# Nanobody variants against a bacterial tRNA methyltransferase

The starting design is a 119-residue nanobody that sits against a helix of a putative bacterial tRNA (cytidine(34)-2'-O)-methyltransferase, reaching onto nearby loops and a strand.

Target sequence: MLNAMPAVVLVHPQIPPNTGNIARTCAATQTPLHLIEPLGFELSDRYLKRAGLDYWPYVTLYCHPDWATFLKTAHRHGRLIAFEPAAQQIYWDFTFTESDWLVFGSEPDGIPADVLASCDAFLKIPMWQPAVRSLNLSASVAIALMEVYRQLYSSTA

Starting nanobody: QVQLVESGGGVVQPGRSLRLSCAASGFTLSDYSMGWYRQAPGKQRELVAYIHRGESITRYADSVKGRFTISRDNSKNTMYLQMNSLKPEDTAVYYCARYDKRDPGKLYWGQGTQVTVSS

Predicted complex (target, then binder):
């Protein structure tokens, strides 16, 4: 039975500094971080390690060879919540729970179709400048994750 | 009974267009993520286009981006694939498919419609 805290899932991340920065955010918030292979880098990559600095020991990190394996071995319960710029619902209008899995795609390609098909809800982070097509992946994760924790903190108060 | 029936295939010259239809019965099409797959002779079946349930989120194979458009008409319970600027490499049997929410590797398939692009 899952259910202690939200988790972050990165599907096929390609840019080591982004993943390292996300890992730092996850360490600080005690949020499990799941990576779905293939990755665009080795886990020993020096730019990945540099971005995580001294915080890597505090990251609860899981790597999975593919999405199907993640679903079978790690994801038991809870909603899969995709962050997708084309979604209609704005993330801050959605009610999160401690069992939610926050799913993010790769920097160049977004979330693959098979992953999208598995997801229970689809949320966007609003952007008003049409020339900006997406946010940096680490920024998107930080924005989403802190809203989840804001809601969870409020519900326990 | 769940049923998917594809239509609109045919033989066309390169550069021309076709519109495929997938009529769904036994379920409400907008409640499920749907896709168009294709299989050329001797090749594995590949995803061509995807449309997410209840929303306008779409995905396309790189080989068809900008040329193919997936859509649906919920009032007719029908999904479409508009195929423009067809190339010989688009020749394949095209299948519509319904995704299972809990098992993305489990798809319900139509019987397929042949598209042949040749001079």
């Amino acid at each position: 039975m899952l259910n202690a805290m939200p988790a972050v899932v990165l599907v096929h991340p390609q840019i080591p500094p982004n993943t390292g920065n996300i890992a730092r955010t996850c360490a600080a918030t005690q949020t499990p971080l799941h990576l779905i292979e293939p990755l665009g880098f080795e886990l020993s990559d020096r730019y990945l390690k540099r971005a995580g600095l001294d915080y890597w020991p505090y990251v609860t990190l899981y790597c999975h060879p593919d999405w199907a394996t993640f679903l079978k071995t790690a994801h038991r319960h809870g909603r899969l919540i995709a962050f997708e710029p084309a979604a209609q619902q704005i993330y801050w209008d959605f009610t999160f729970t401690e069992s939610d899995w926050l799913v993010f795609g790769s920097e160049p390609d977004g979330i693959p179709a098979d992953v999208l098909a598995s997801c229970d809800a689809f949320l966007k982070i609003p952007m008003w400048q049409p020339a900006v097509r997406s946010l940096n992946l680490s920024a998107s994760v930080a924005i989403a994750l802190m809203e989840v924790y804001r809601q969870l903190y409020s519900s326990t108060a | 009974q769940v049923q998917l029936v594809e239509s609109g295939g045919g033989v066309v010259q390169p550069g021309r267009s076709l519109r495929l239809s997938c009529a769904a019965s036994g379920f409400t099409l907008s409640d499920y993520s749907m896709g168009w797959y294709r299989q050329a002779p001797g090749k594995q079946r590949e995803l061509v286009a995807y449309i997410h349930r209840g929303e306008s989120i779409t995905r396309y194979a790189d080989s068809v981006k900008g040329r193919f458009t997936i859509s649906r008409d919920n009032s007719k319970n029908t999904m479409y694939l508009q195929m423009n600027s067809l190339k010989p490499e688009d020749t394949a049997v095209y299948y519509c498919a319904r995704y299972d929410k809990r098992d993305p590797g489990k798809l319900y398939w139509g019987q397929g419609t042949q598209v042949t692009v040749s001079s």

Numbering is sequential along each chain, not an antibody scheme. The binder's Ser33, Tyr50 and Tyr99 gather around Ala117 on the target's helix, while its His52 and Ile57 rest against the strand residue Phe122. Salt bridges join binder Arg59 to target Glu84 and binder Lys101 to target Asp120.

All structures and mutation effects here are computed, not measured. Each variant is built from and compared with the baseline, the best design up to that point.

## The helix face and the CDR2 edge

The first variant changes Tyr50 to Arg and Pro104 to Asp, and its predicted affinity is lower than the baseline's. Tyr50 lies against the target's Ala113, Leu116 and Ala117 and hydrogen-bonds to the Ala117 backbone, while Pro104 touches target Leu71. The variant has no reliable placement. Both mutations bring charge to nonpolar surfaces, a plausible cost, though their effects can't be separated.

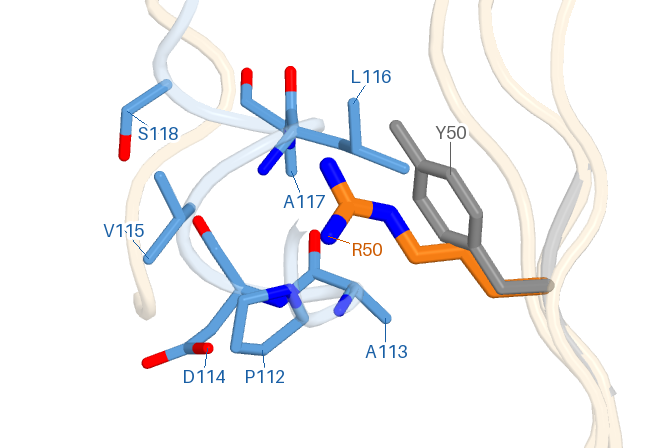
Tyr50 to Arg, overlaid on the baseline pose, with the old side chain gray, the new one orange, and target residues including Ala113, Leu116 and Ala117 blue. These views use one predicted model apiece and draw its polar contacts as dashes; the text counts only contacts that most of the models share.

With Glu55 to Tyr, Ser56 to Gly and Arg59 to Gly, the binder is predicted to underperform the baseline. Glu55 and Ser56 only graze the target. Arg59, besides its salt bridge, hydrogen-bonds to the target's Ile111 backbone and leans on Leu116. The new pose is uncertain, but glycine can replace none of those side-chain contacts, making position 59 my main suspect.

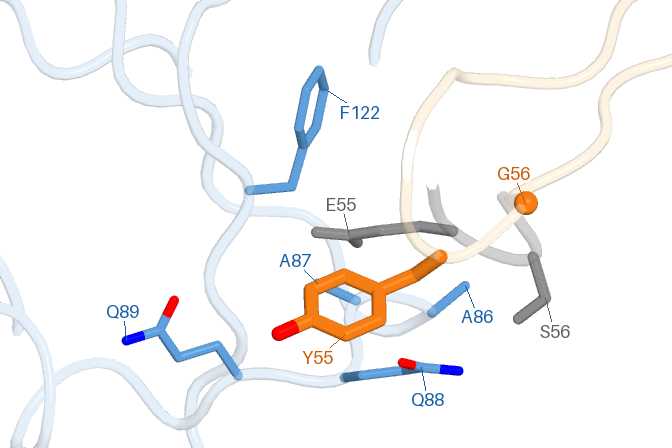
Glu55 to Tyr and Ser56 to Gly, overlaid on the baseline pose near target Ala86, Gln88 and Phe122.

Under Glu55 to Trp and Tyr99 to Val, modelled affinity goes down. Glu55 skims the target's Ala87, Gln88 and Phe122, and Tyr99 covers its Ala117. No clear binding mode emerges afterwards. Valine may be too short to reach the helix, or tryptophan may suit the edge poorly.

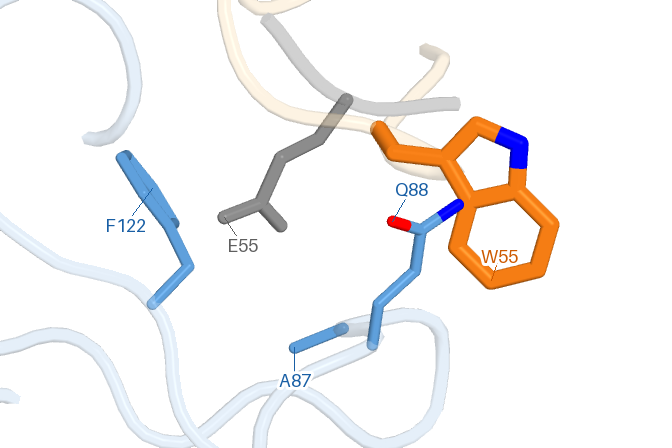
Glu55 to Trp, overlaid on the baseline pose beside target Ala87, Gln88 and Phe122.

## CDR3 and the surfaces around target Leu71 and Ala117

Asp100 to Asn with Arg102 to Tyr gives a binder predicted to be tighter, and it becomes the baseline. Position 100 has no stable target contact before or after, and Tyr102 only brushes target Leu71, where arginine had no lasting partner. So little contact hardly explains the gain. Removing two charges might help CDR3 settle, but neither mutation is tested alone here.

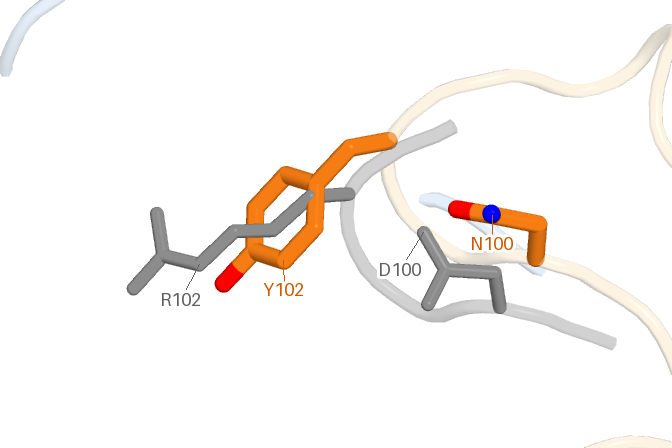
Asp100 to Asn and Arg102 to Tyr, with no target residue near enough to draw.

When Tyr50 to Met, His52 to Phe and Pro104 to Tyr are applied, binding is expected to weaken sharply. In the new baseline, Pro104 nestles among the target's Trp67, Ala68, Leu71 and Asp114, where tyrosine may be too large. Methionine also lacks Tyr50's hydrogen-bonding hydroxyl, and phenylalanine alters the ring facing target Phe122. Without a dependable pose, any of these could be responsible.

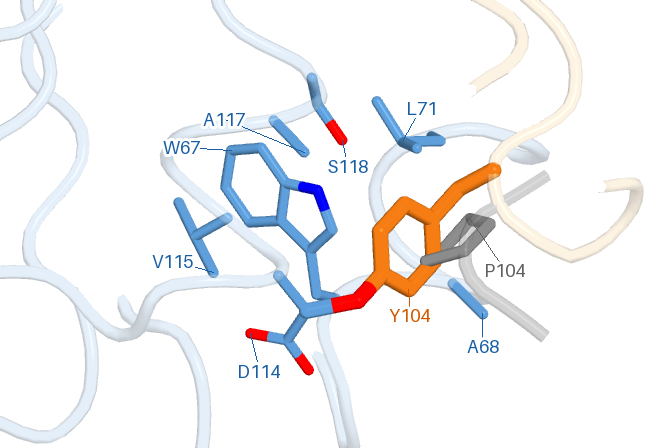
Pro104 to Tyr among target Trp67, Ala68, Leu71 and Asp114.

I'd call Asp31 to Ser, Ser33 to Asn and Arg53 to Gly a heavy loss for predicted binding. Asp31 has no regular partner, but Ser33 touches target Ala117, and Arg53 hydrogen-bonds to the target backbone at Ala117 and Cys119. The variant can't be placed reliably. Glycine gives up the side chain behind those bonds, and asparagine may crowd the helix.

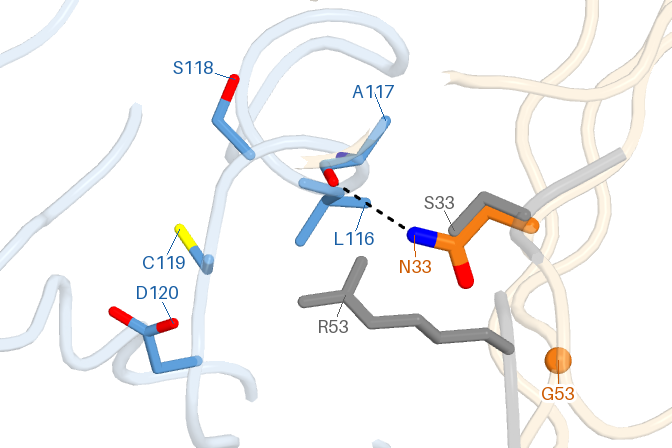
Arg53 to Gly and Ser33 to Asn beside the target stretch from Leu116 to Asp120.

With His52 to Tyr alone, computed affinity is far lower than the baseline's. Histidine sits against target Phe122, whereas the tyrosine variant finds no convincing fit. Being aromatic is apparently not enough: I infer that the site prefers histidine's smaller ring or its hydrogen-bonding nitrogens.

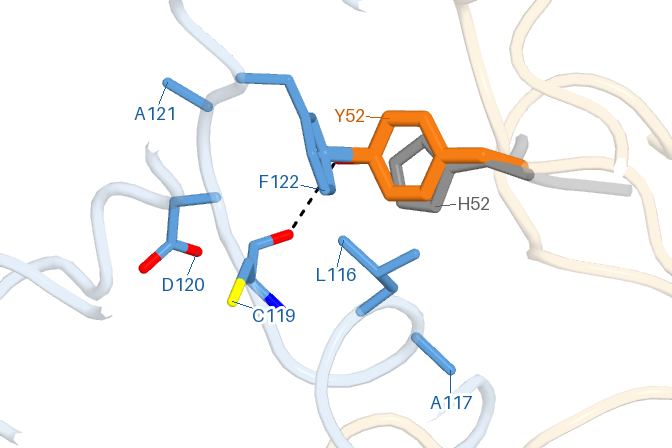
His52 to Tyr near target Cys119, Asp120 and Phe122.

Carrying Asp31 to Ser, Ser33 to Asn and Tyr102 to Arg, the binder is predicted to fall far short of the baseline. Its pose is unresolved, even though Arg53 is retained this time. That adds suspicion to asparagine replacing the small serine against target Ala117. Still, Asp31 changes too, and the tyrosine brushing target Leu71 is gone.

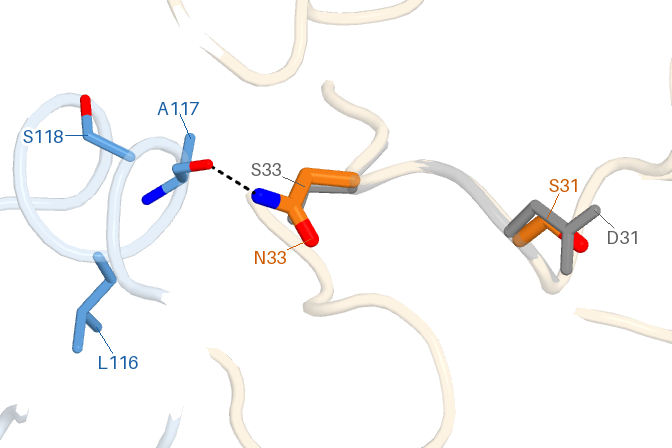
Ser33 to Asn and Asp31 to Ser, with target Leu116, Ala117 and Ser118.

Under Asp31 to Ser, Tyr99 to Trp and Lys101 to Pro, predicted affinity drops steeply. Lys101 pairs with target Asp120, rests on target Ser118 and hydrogen-bonds to that serine through its own backbone. Proline has neither the charge nor a backbone NH, and tryptophan may overfill the space by target Ala117. These remain guesses, since the variant has no trustworthy pose.

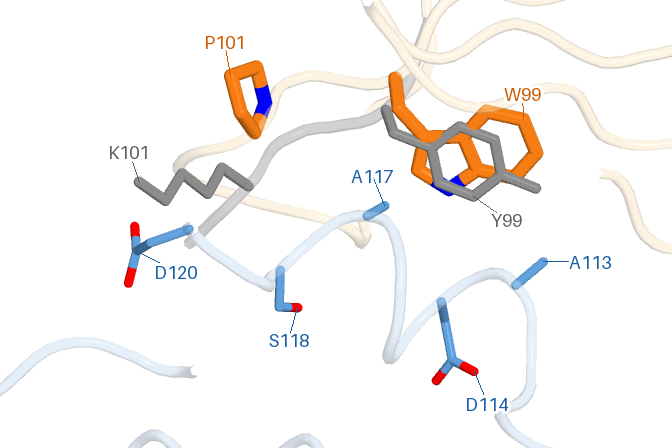
Lys101 to Pro and Tyr99 to Trp near target Ala117, Ser118 and Asp120.

## The flanks near target Phe122 and Ala68

Glu55 to Met gives a binder expected to be much looser. Glu55 has no persistent target contact in this baseline, yet the methionine variant lacks a well-defined pose. The contacts don't explain this result.

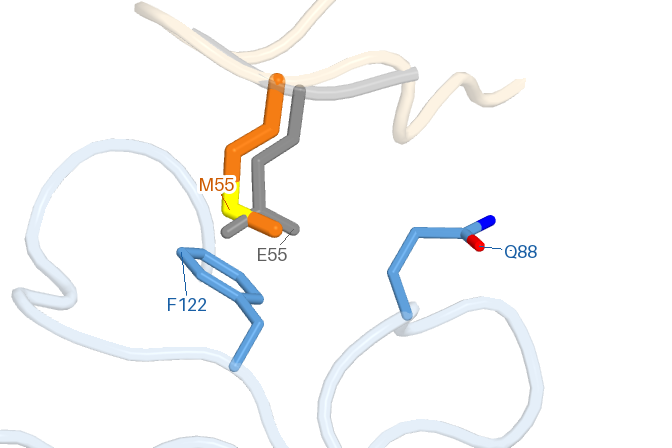
Glu55 to Met beside target Gln88 and Phe122.

When Gly105 to Lys is applied, modelled binding strengthens, and the mutation joins the baseline. Glycine makes no lasting contact, while lysine lies against target Ala68. No salt bridge appears, so the benefit may come from having a side chain there, or from a less flexible loop, more than from positive charge.

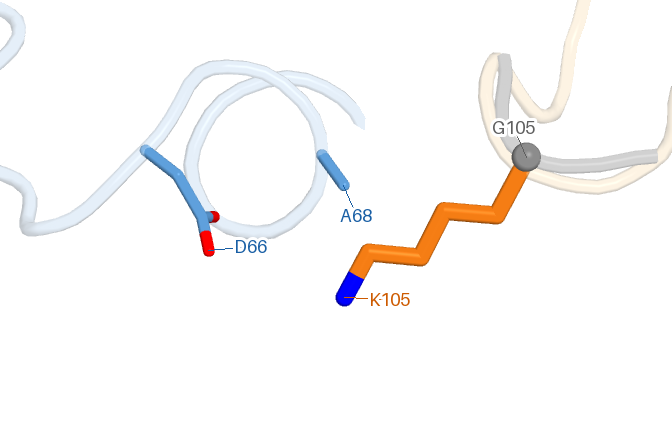
Gly105 to Lys near target Asp66 and Ala68.

I'd call Ile57 to Asp a large setback for predicted affinity. Isoleucine spans the target's Glu84, Ala86 and Phe122, but aspartate keeps only Phe122, and binder Tyr50 loses target Ala113. A carboxylate is probably a poor substitute for hydrocarbon next to acidic Glu84.

New contacts elsewhere don't compensate: binder His52 hydrogen-bonds to the target's Cys119 backbone, Arg53 pairs with target Asp120, and Tyr102 meets target Arg76.

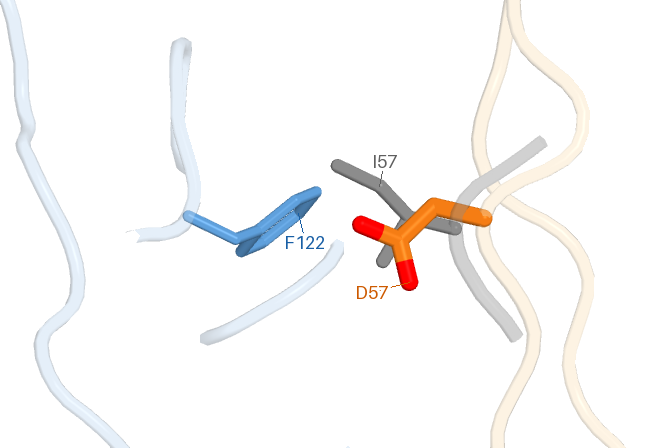
Ile57 to Asp beside target Phe122, with the old binder overlaid on the new pose.

The variant combining Ser56 to Asn, Lys105 to Asp and Lys106 to Asn has higher predicted affinity, so all three mutations carry forward. Positions 56 and 106 have no stable contacts either way, and Asp105 only grazes target Ala68, where lysine sat more firmly. Framework Asp62 also ends up near the like-charged target Asp109. None of this accounts for the gain, although the binder's reduced positive charge might contribute.

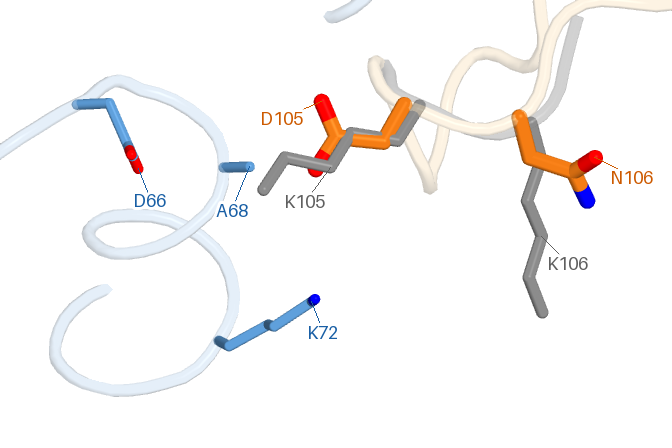
Lys105 to Asp and Lys106 to Asn, with target Asp66, Ala68 and Lys72.

## The polar contacts and their neighbors

With Arg53 to Ser, Lys101 to Pro and Asp105 to Leu, the binder is predicted to trail the baseline by a wide margin. Ser53 loses arginine's hydrogen bonds to the target's Ala117 and Cys119 backbone. Pro101 still touches target Ser118 but gives up the hydrogen bond to it and the salt bridge to Asp120. Leu105 settles against target Ala68, and Glu55 gains a hydrogen bond to the target's Gln88 backbone. The lost polar contacts seem to outweigh these additions.

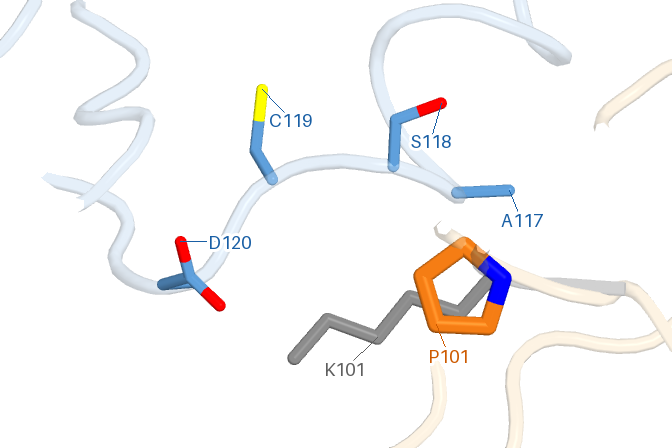
Lys101 to Pro beside target Ser118 and Asp120.

Under Glu55 to Arg, computed affinity goes far down. Glutamate only skims target Phe122, and arginine finds no consistent partner, so direct contacts say little. Taken with the methionine result, this suggests that glutamate matters indirectly, perhaps through loop shape or longer-range electrostatics.

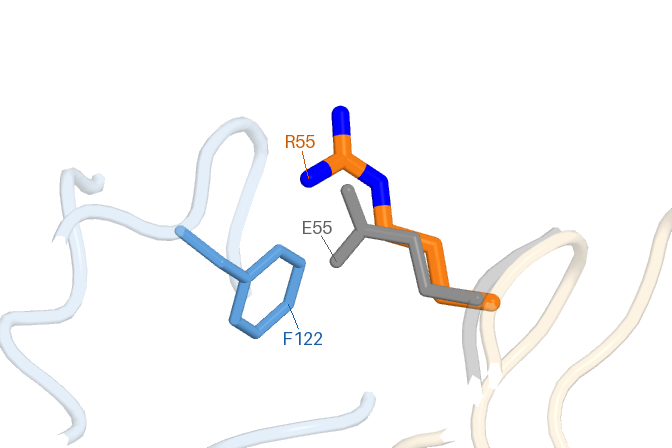
Glu55 to Arg near target Phe122.

Ile57 to Tyr, Arg59 to Tyr and Tyr99 to Leu together give a binder predicted to be far looser. Ile57 and Arg59 both engage target Glu84 in the baseline, and Tyr99 covers target Ala117. The variant's placement is uncertain. Tyrosine cannot reproduce Arg59's salt bridge, and two new rings may crowd this patch, though the leucine could also contribute.

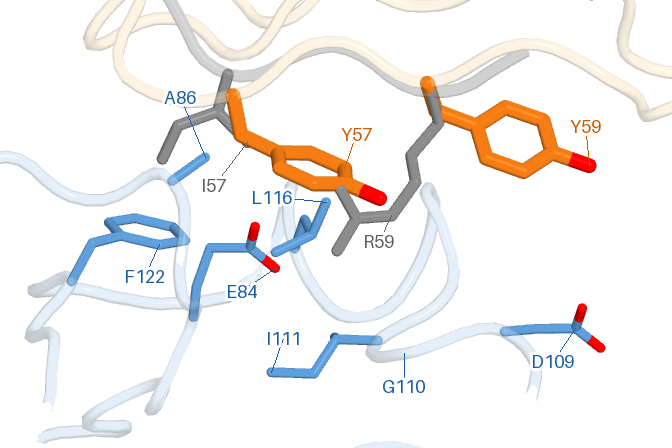
Ile57 to Tyr and Arg59 to Tyr, overlaid on the baseline pose near target Glu84, Ile111 and Phe122.

When Asn106 to Lys is applied, binding is expected to stay about the same, and the baseline keeps Asn106. Neither residue holds a target contact, although binder Lys101 loses its backbone hydrogen bond to target Ser118. Since this reversal is roughly neutral, the earlier three-mutation gain probably owes more to Asn56, Asp105 or both.

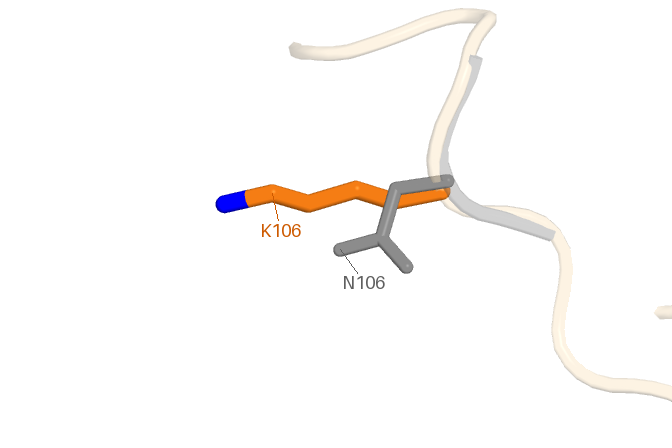
Asn106 to Lys, with no target residue close enough to show.

I'd call Glu55 to Asp with Tyr99 to Phe a loss for predicted binding. Position 55 trades a glancing contact with target Phe122 for one with Gln88. Phe99 touches the target's Ala113 and Asp114 as well as Ala117, so broader contact need not mean a better design. Either the shorter acid or the missing hydroxyl could be the cost.

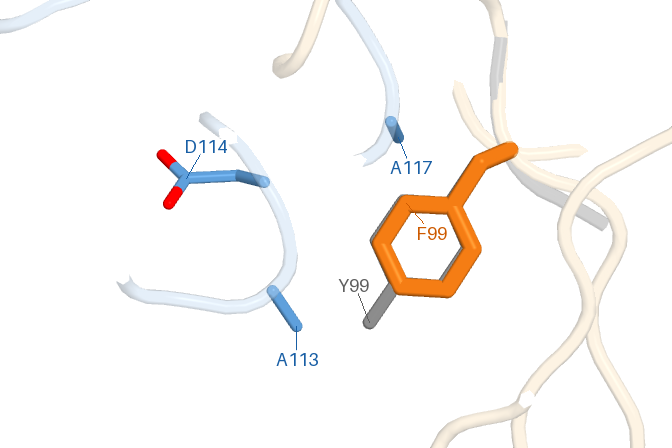
Tyr99 to Phe against target Ala113, Asp114 and Ala117.

## The whole interface

The best design carries Ser56 to Asn, Asp100 to Asn, Arg102 to Tyr, Gly105 to Asp and Lys106 to Asn relative to the start. It is predicted to bind far better than the starting design, with a confidently modelled interface.

Final nanobody: QVQLVESGGGVVQPGRSLRLSCAASGFTLSDYSMGWYRQAPGKQRELVAYIHRGENITRYADSVKGRFTISRDNSKNTMYLQMNSLKPEDTAVYYCARYNKYDPDNLYWGQGTQVTVSS

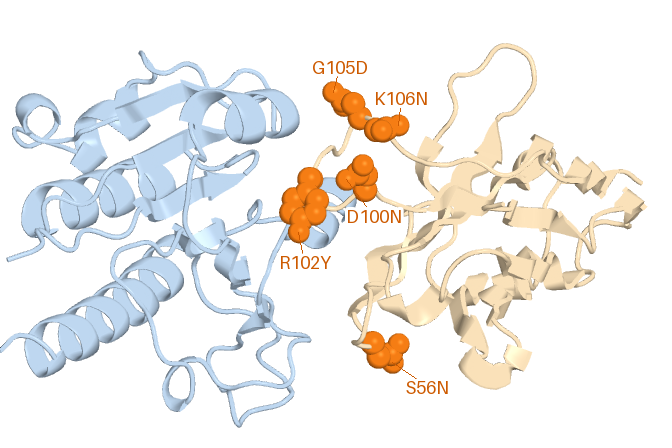
The final complex, with the target pale blue, the binder pale orange and side chains that differ from the start as orange spheres.

The predictions favor a binder that surrounds the target's Ala117 with a small Ser33 and tyrosines at 50 and 99. They also favor a compact His52 and a hydrophobic Ile57 against target Phe122, and Pro104 against target Trp67, Ala68 and Leu71. Long basic side chains supply the main polar contacts: Arg53 to the target backbone, Arg59 to target Glu84 and Lys101 to target Asp120. Of these positions, only 52 and 57 are tested alone, so the rest depend on contacts and combined mutations.

The predictions argue against a larger ring at 52, an acid at 57, and removing those basic side chains. Glu55 is also best kept, despite how little it touches. The predicted gains come from variants that alter the periphery, mostly in CDR3, and leave the central contact residues in place.